Scientist: The target is an acyl-CoA thioesterase from Actinomycetota: MADRYRHSLRIRYGECDMQGIVFNANYLAYVDDAVDTWVRECLGHFEDYGFDFMLKKATFEWQGPATFGDTLDLDLAVDRWGSSSFDVGIEGTAAGRPLFTATIVYVSVVLKKNTPTPVPASVREALSH

The starting minibinder is: GADERPRYVVEVEFDYGSRSVTVRAYFDEDFDEDDPDQREAWERARRTLREFEEVARERMARR

Co-folded model of the target and the binder:
Amino acid sequence: MADRYRHSLRIRYGECDMQGIVFNANYLAYVDDAVDTWVRECLGHFEDYGFDFMLKKATFEWQGPATFGDTLDLDLAVDRWGSSSFDVGIEGTAAGRPLFTATIVYVSVVLKKNTPTPVPASVREALSH
Amino acid sequence: GADERPRYVVEVEFDYGSRSVTVRAYFDEDFDEDDPDQREAWERARRTLREFEEVARERMARR
């Protein structure tokens, strides 16, 4: 799929239980870091423009485990635009094997005040291609 | 088949105003609790829910 942003990371020993299976709560950091990386590749240091993004909600469903040594491939796209929020959909695979899907709801906020503000048009344009 | 597993969804929600975190887990309505494999999946989901509560609480504390 040519329209999704690809982010890849390697699973490390410290992120796994004694059987080498990733602790599922680590997926929260994986997806949030992937979105942060994507947004910064598109917009640079967006805090200079006075806004920030706050993770409001994340939903996860797993199809299989990731294990120590896997490379986790994440494919990201914005699935829904709200006024002050947007939903990022994530599909996670390892070597093409489906591992999980996630949806993260972000709220656009005024930097430091953290009060909701409309999603800037530059963000909508940058994350919609 | 051998690759079929009971599916469950975990949801975490942050309330920055009240500084609270809610974590929920949802299972398929057709889930058979008497099936040993599905009961194992239920126990795994409960562990995942507890893990998410710990990580989410730590994340909230840094804000």

Colleague: All structures and binding changes here are computed predictions rather than experimental observations.

Scientist: What happens with Y to F at binder position 16 and R to K at 63?

Colleague: This mutant is predicted to diminish binding, so the parent stays. F16 still lies against target M54 and L55 but lacks the hydroxyl to hydrogen-bond with L55's backbone, a plausible cost. K63 trades contact with target M54 for a salt bridge to target D52.

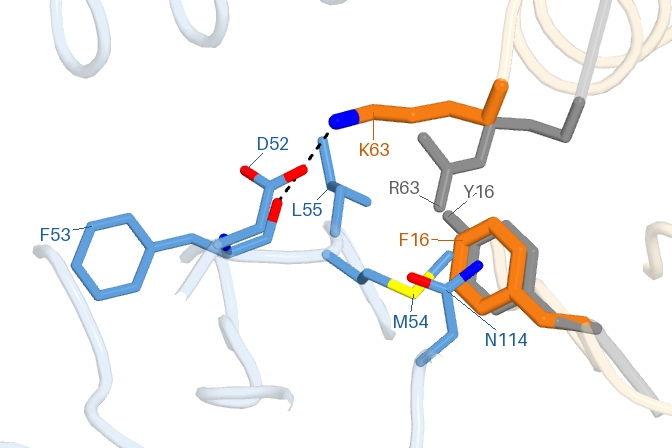
Y16F and R63K near target D52, M54 and L55, with old side chains gray, new ones orange and target residues blue. Dashes in these pictures mark polar contacts in a single prediction; the description keeps to bonds found in a majority of the models.

Scientist: What about V to A at position 9 and R to L at 59?

Colleague: Predicted binding is essentially unchanged, and neither is kept. On the binder's strand, A9 still touches target E61. On its helix, L59 exchanges a salt bridge with target D32 for hydrophobic contact with target L28, which may compensate.

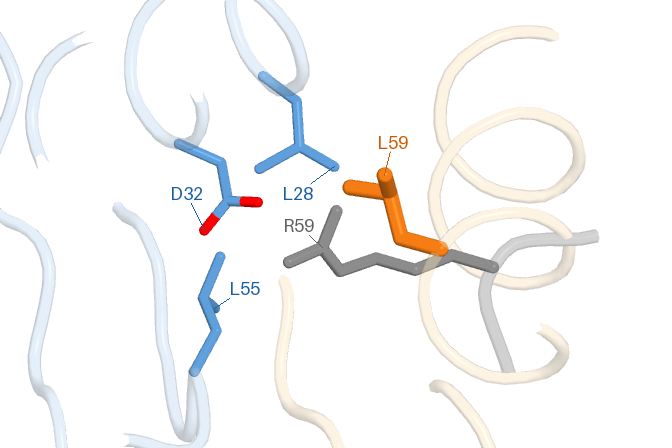
R59L with target L28, D32 and L55.

Scientist: And V to L at position 9, E to T at 13 and Y to W at 16?

Colleague: The parent stays, with little predicted difference in binding. L9 shifts from target E61 to T59, and T13 only grazes target K57. W16 loses packing against target L55 but still hydrogen-bonds to its backbone.

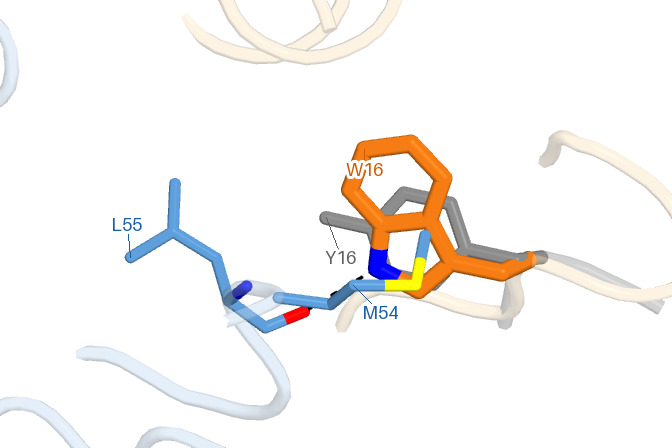
Y16W with target M54 and L55.

Scientist: Next is E to Q at positions 11 and 51, with R to E at 59.

Colleague: Together they are predicted to diminish binding and are dropped. Q51 adds a hydrogen bond to target A25's backbone, but Q11 loses the salt bridge to target K57, and E59 the one to target D32. An acid near that aspartate probably suits it poorly.

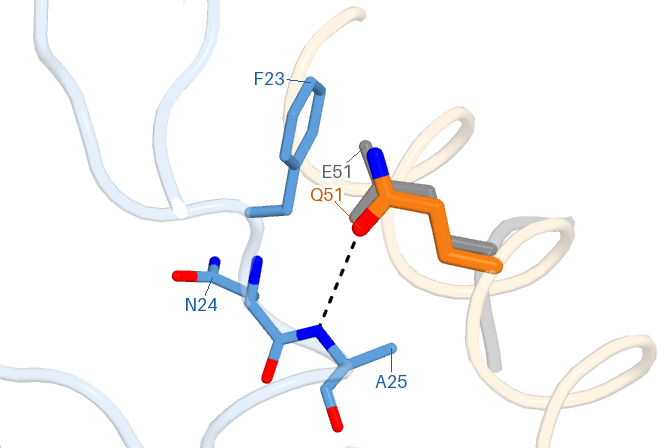
E51Q with target F23, N24 and A25.

Scientist: How about V to I at position 10 and Y to Q at 16?

Colleague: This pair is predicted to boost binding and becomes the parent. I10 keeps the backbone pairing with target F60 and offers more hydrophobic surface to target W62. Q16 preserves the hydrogen bond to target L55's backbone, while binder F14 gains contact with target L28, K56 and K57. Neither mutation can take sole credit.

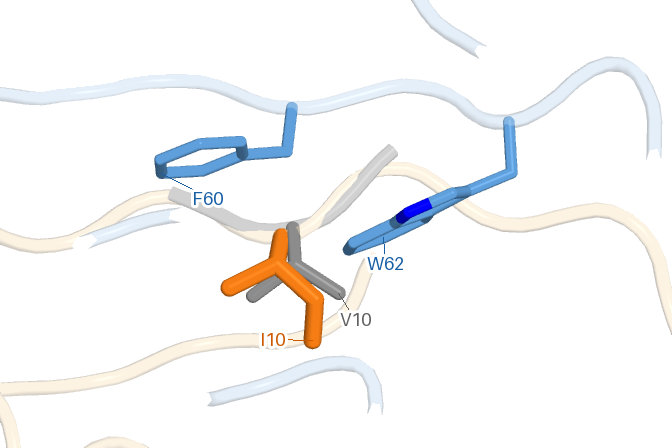
V10I with target F60 and W62.

Scientist: Then I to E at position 10, E to D at 11 and V to T at 55?

Colleague: They are predicted to diminish binding sharply, so none is kept. E10 hydrogen-bonds to target W62, but placing a charge among aromatic rings is probably costly. The shorter D11 loses the salt bridge to target K57, and the polar T55 loses contact with target L28.

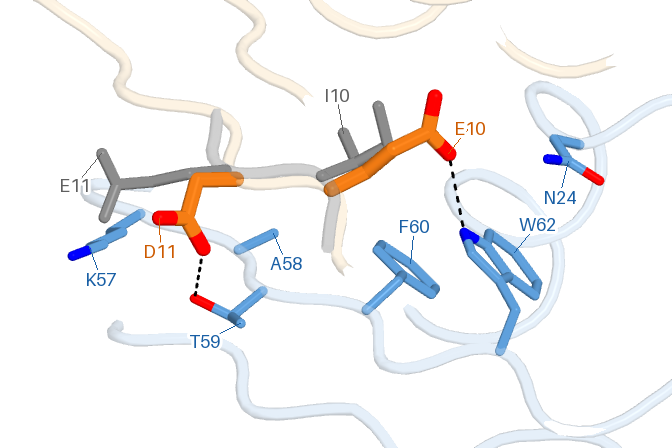
I10E and E11D with target K57, T59, F60 and W62.

Scientist: What of P to S at position 6, Q to Y at 16 and D to H at 28?

Colleague: The prediction is a boost in binding, making this the new parent. Y16 regains packing against target L55, and H28, unlike the aspartate, touches and hydrogen-bonds to target E61. Removing an acid near that glutamate may help. S6, like the proline, has no lasting contact.

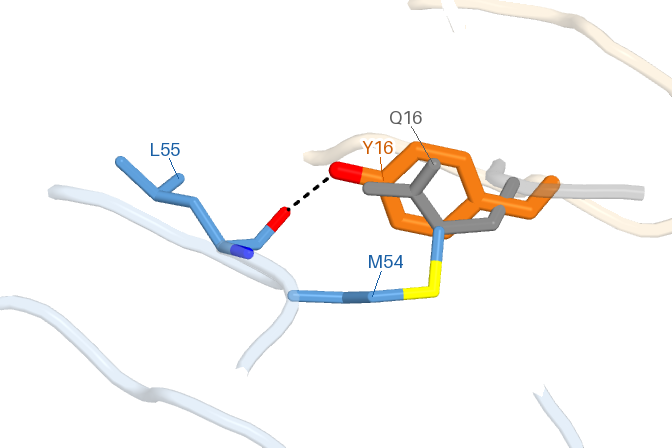
Q16Y with target M54 and L55.

Scientist: And R to I at position 7 with F to V at 52?

Colleague: That mutant is predicted to diminish binding and is set aside. I7 loses the salt bridge to target E61. The binder's F52 nestles among target N24, A25, F60 and W62, whereas valine reaches only A25, probably leaving the pocket underfilled.

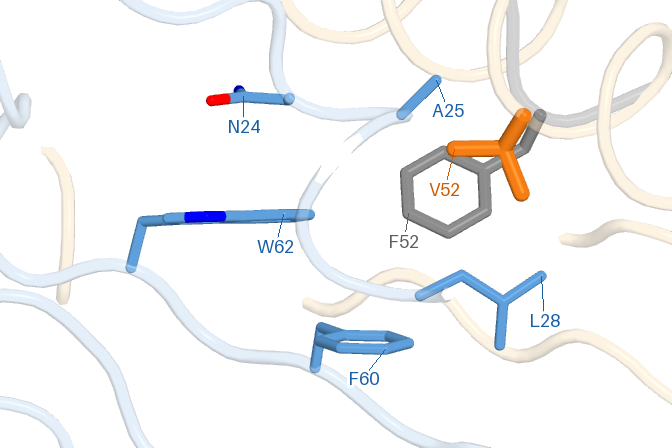
F52V with target N24, A25, L28, F60 and W62.

Scientist: What about E to D at position 13 and F to M at 52?

Colleague: Predicted binding holds level, and the parent stays. D13 preserves the salt bridge to target K56. M52 gives up target N24 and W62, but keeps A25 and F60 and adds L28, so a long, flexible hydrophobic chain seems an adequate substitute.

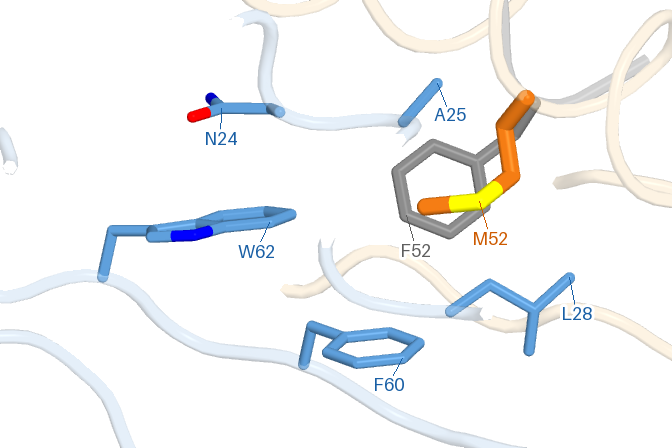
F52M with target N24, A25, L28, F60 and W62.

Scientist: Now R to H at position 7, R to I at 59 and R to K at 63?

Colleague: No real change in binding is predicted, so none carries forward. H7 and I59 lose salt bridges to target E61 and D32, respectively, but I59 rests against target L28, D32 and L55. K63 keeps the bridge to target D52 and adds a hydrogen bond to target F53's backbone. Gains and losses may cancel.

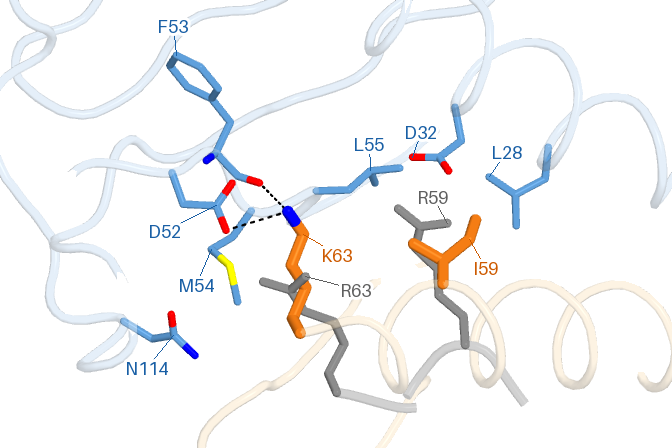
R59I and R63K with target L28, D32, D52, F53, M54 and L55.

Scientist: How do V to L at position 9, F to K at 14 and E to M at 51 fare?

Colleague: They are predicted to diminish binding greatly and are discarded. K14 keeps the backbone bonds to target K56 but loses the ring's packing against target L55. M51 loses a hydrogen bond to target N24's backbone, while L9 adds contact with target T59. I suspect the charge at a hydrophobic site, though it isn't tested alone.

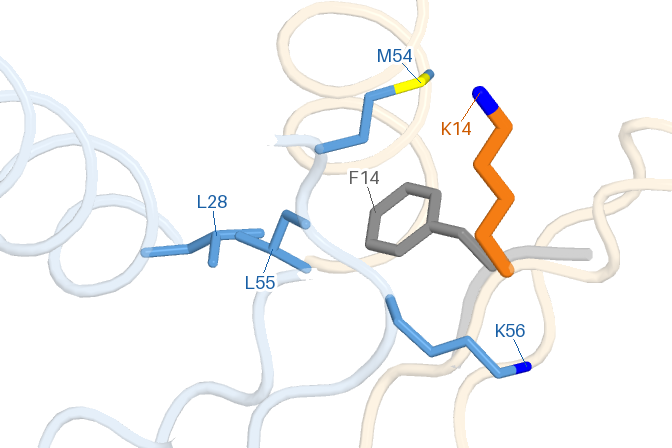
F14K with target L28, M54, L55 and K56.

Scientist: And E to Q at position 13 with F to W at 52?

Colleague: The parent stays, as this pair is predicted to diminish binding. W52 adds contact with target L28 and a hydrogen bond to target N24's backbone. However, Q13 loses the salt bridge to target K56, and binder H28 and E51 lose hydrogen bonds. The lost charge or the bulkier ring could be responsible.

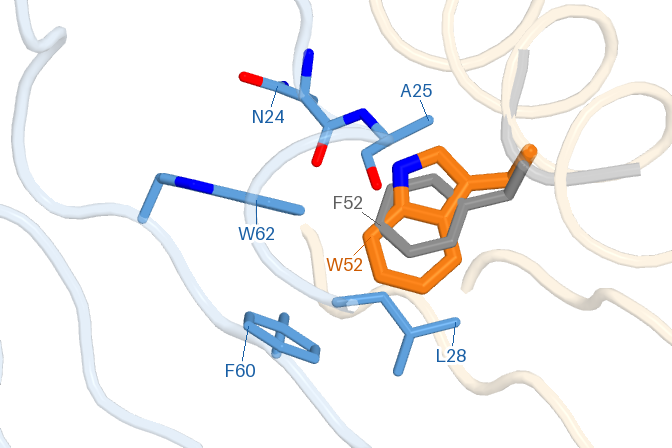
F52W with target N24, A25, L28, F60 and W62.

Scientist: What about V to T at position 9, I to V at 10 and R to E at 63?

Colleague: Diminished binding is predicted, and all are dropped. T9 only brushes target E61, while V10 keeps the isoleucine's contacts with a smaller side chain. E63 loses the salt bridge to target D52 and most contact with target M54, plausibly through charge repulsion.

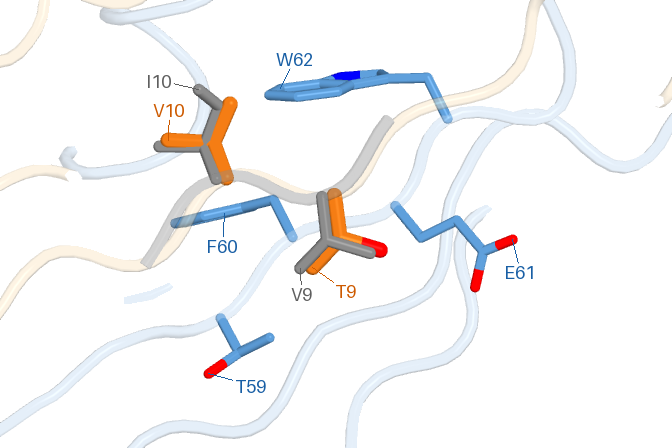
V9T and I10V with target T59, F60, E61 and W62.

Scientist: Next, T to D at position 48 and M to L at 60?

Colleague: These are predicted to boost binding, and the mutant becomes the parent. The threonine leans on target W62, whereas D48 contacts target N24 and hydrogen-bonds to it. That polar pairing may help, although binder Y8 loses its own bond to N24. Neither residue at binder position 60 holds a contact, so any effect there is presumably indirect.

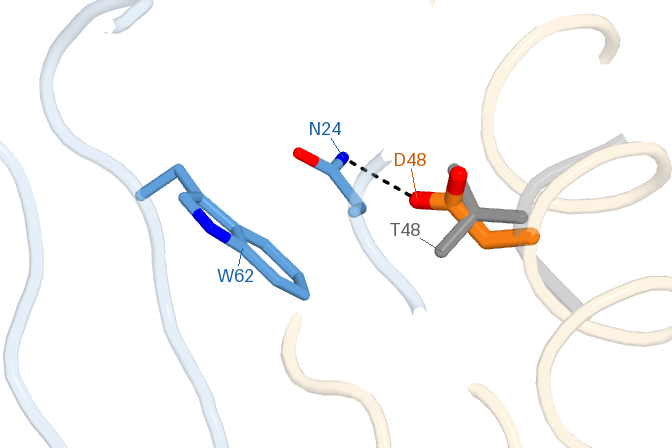
T48D with target N24 and W62.

Scientist: And E to R at position 4 with E to Q at 51?

Colleague: Binding is predicted to stay about the same, so the parent stands. Position 4 doesn't engage the target either way, and either residue at 51 now only skims target F23 and A25, so their charges seem to matter little.

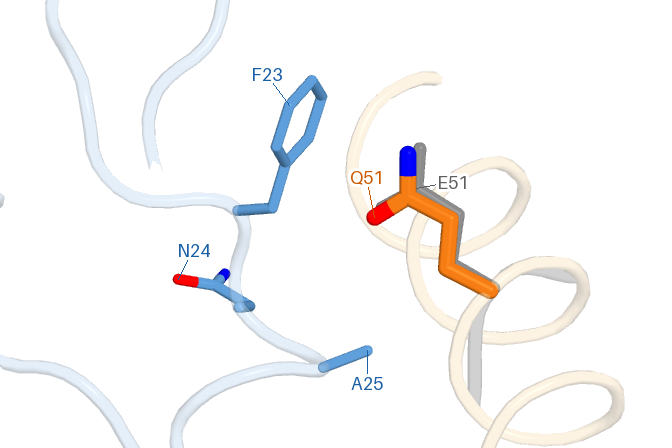
E51Q with target F23, N24 and A25.

Scientist: What about F to M at position 52 and V to A at 55?

Colleague: Predicted binding hardly moves, and neither is adopted. M52 again trades target N24 and W62 for L28. A55 retains only faint contact with target A25, apparently at little cost in this combination.

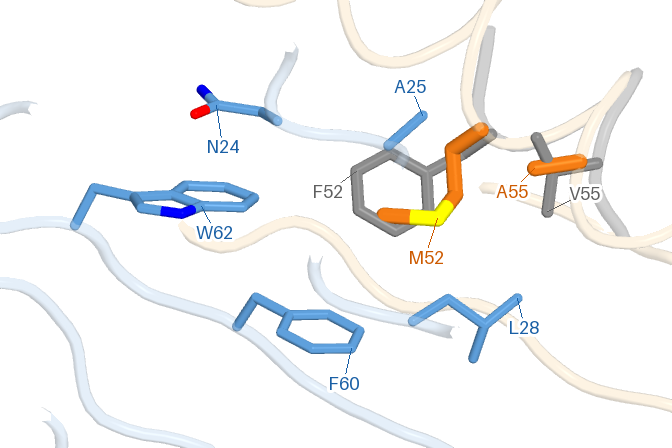
F52M and V55A with target N24, A25, L28, F60 and W62.

Scientist: Which design comes out best?

Colleague: The current parent, which differs from the start by S6, I10, H28, D48 and L60. It is predicted to boost binding greatly over the start, with a confidently modelled interface. Its sequence is: GADERSRYVIEVEFDYGSRSVTVRAYFHEDFDEDDPDQREAWERARRDLREFEEVARERLARR

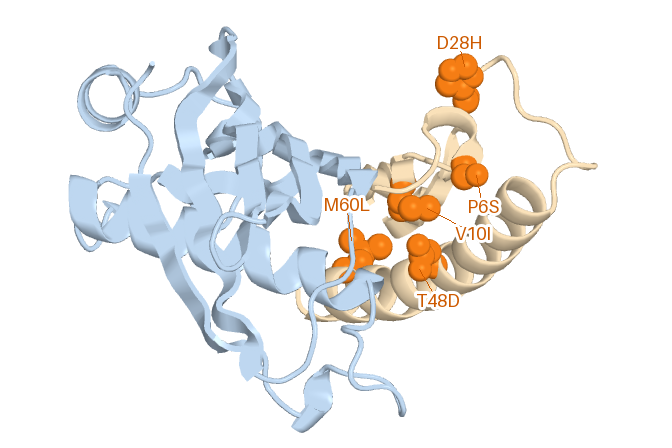
The final complex, with the target pale blue, the binder pale orange and side chains that differ from the start as orange spheres.

Scientist: So what does this target want from a binder?

Colleague: The predictions favor a strand that pairs through binder positions 10, 12 and 14 with the backbone of target F60, A58 and K56. They favor hydrophobic side chains on it, with I10 against target W62 and F14 against target L55, and acids at 11 and 13 for target K57 and K56. Binder position 16 seems to want a hydrogen-bond donor for target L55's backbone, such as tyrosine.

On the binder's helix, they favor F or M at 52 for the pocket by target A25 and F60, and D48 beside target N24. Position 59 accepts arginine for target D32 or a hydrophobic residue, and a basic residue just beyond, at 63, suits target D52.

Since mutations come in groups, individual effects remain inferences. Still, the predictions argue against charges at binder positions 10 and 14, acids at 59 and 63, shortening or neutralizing E11, and valine or possibly tryptophan at 52.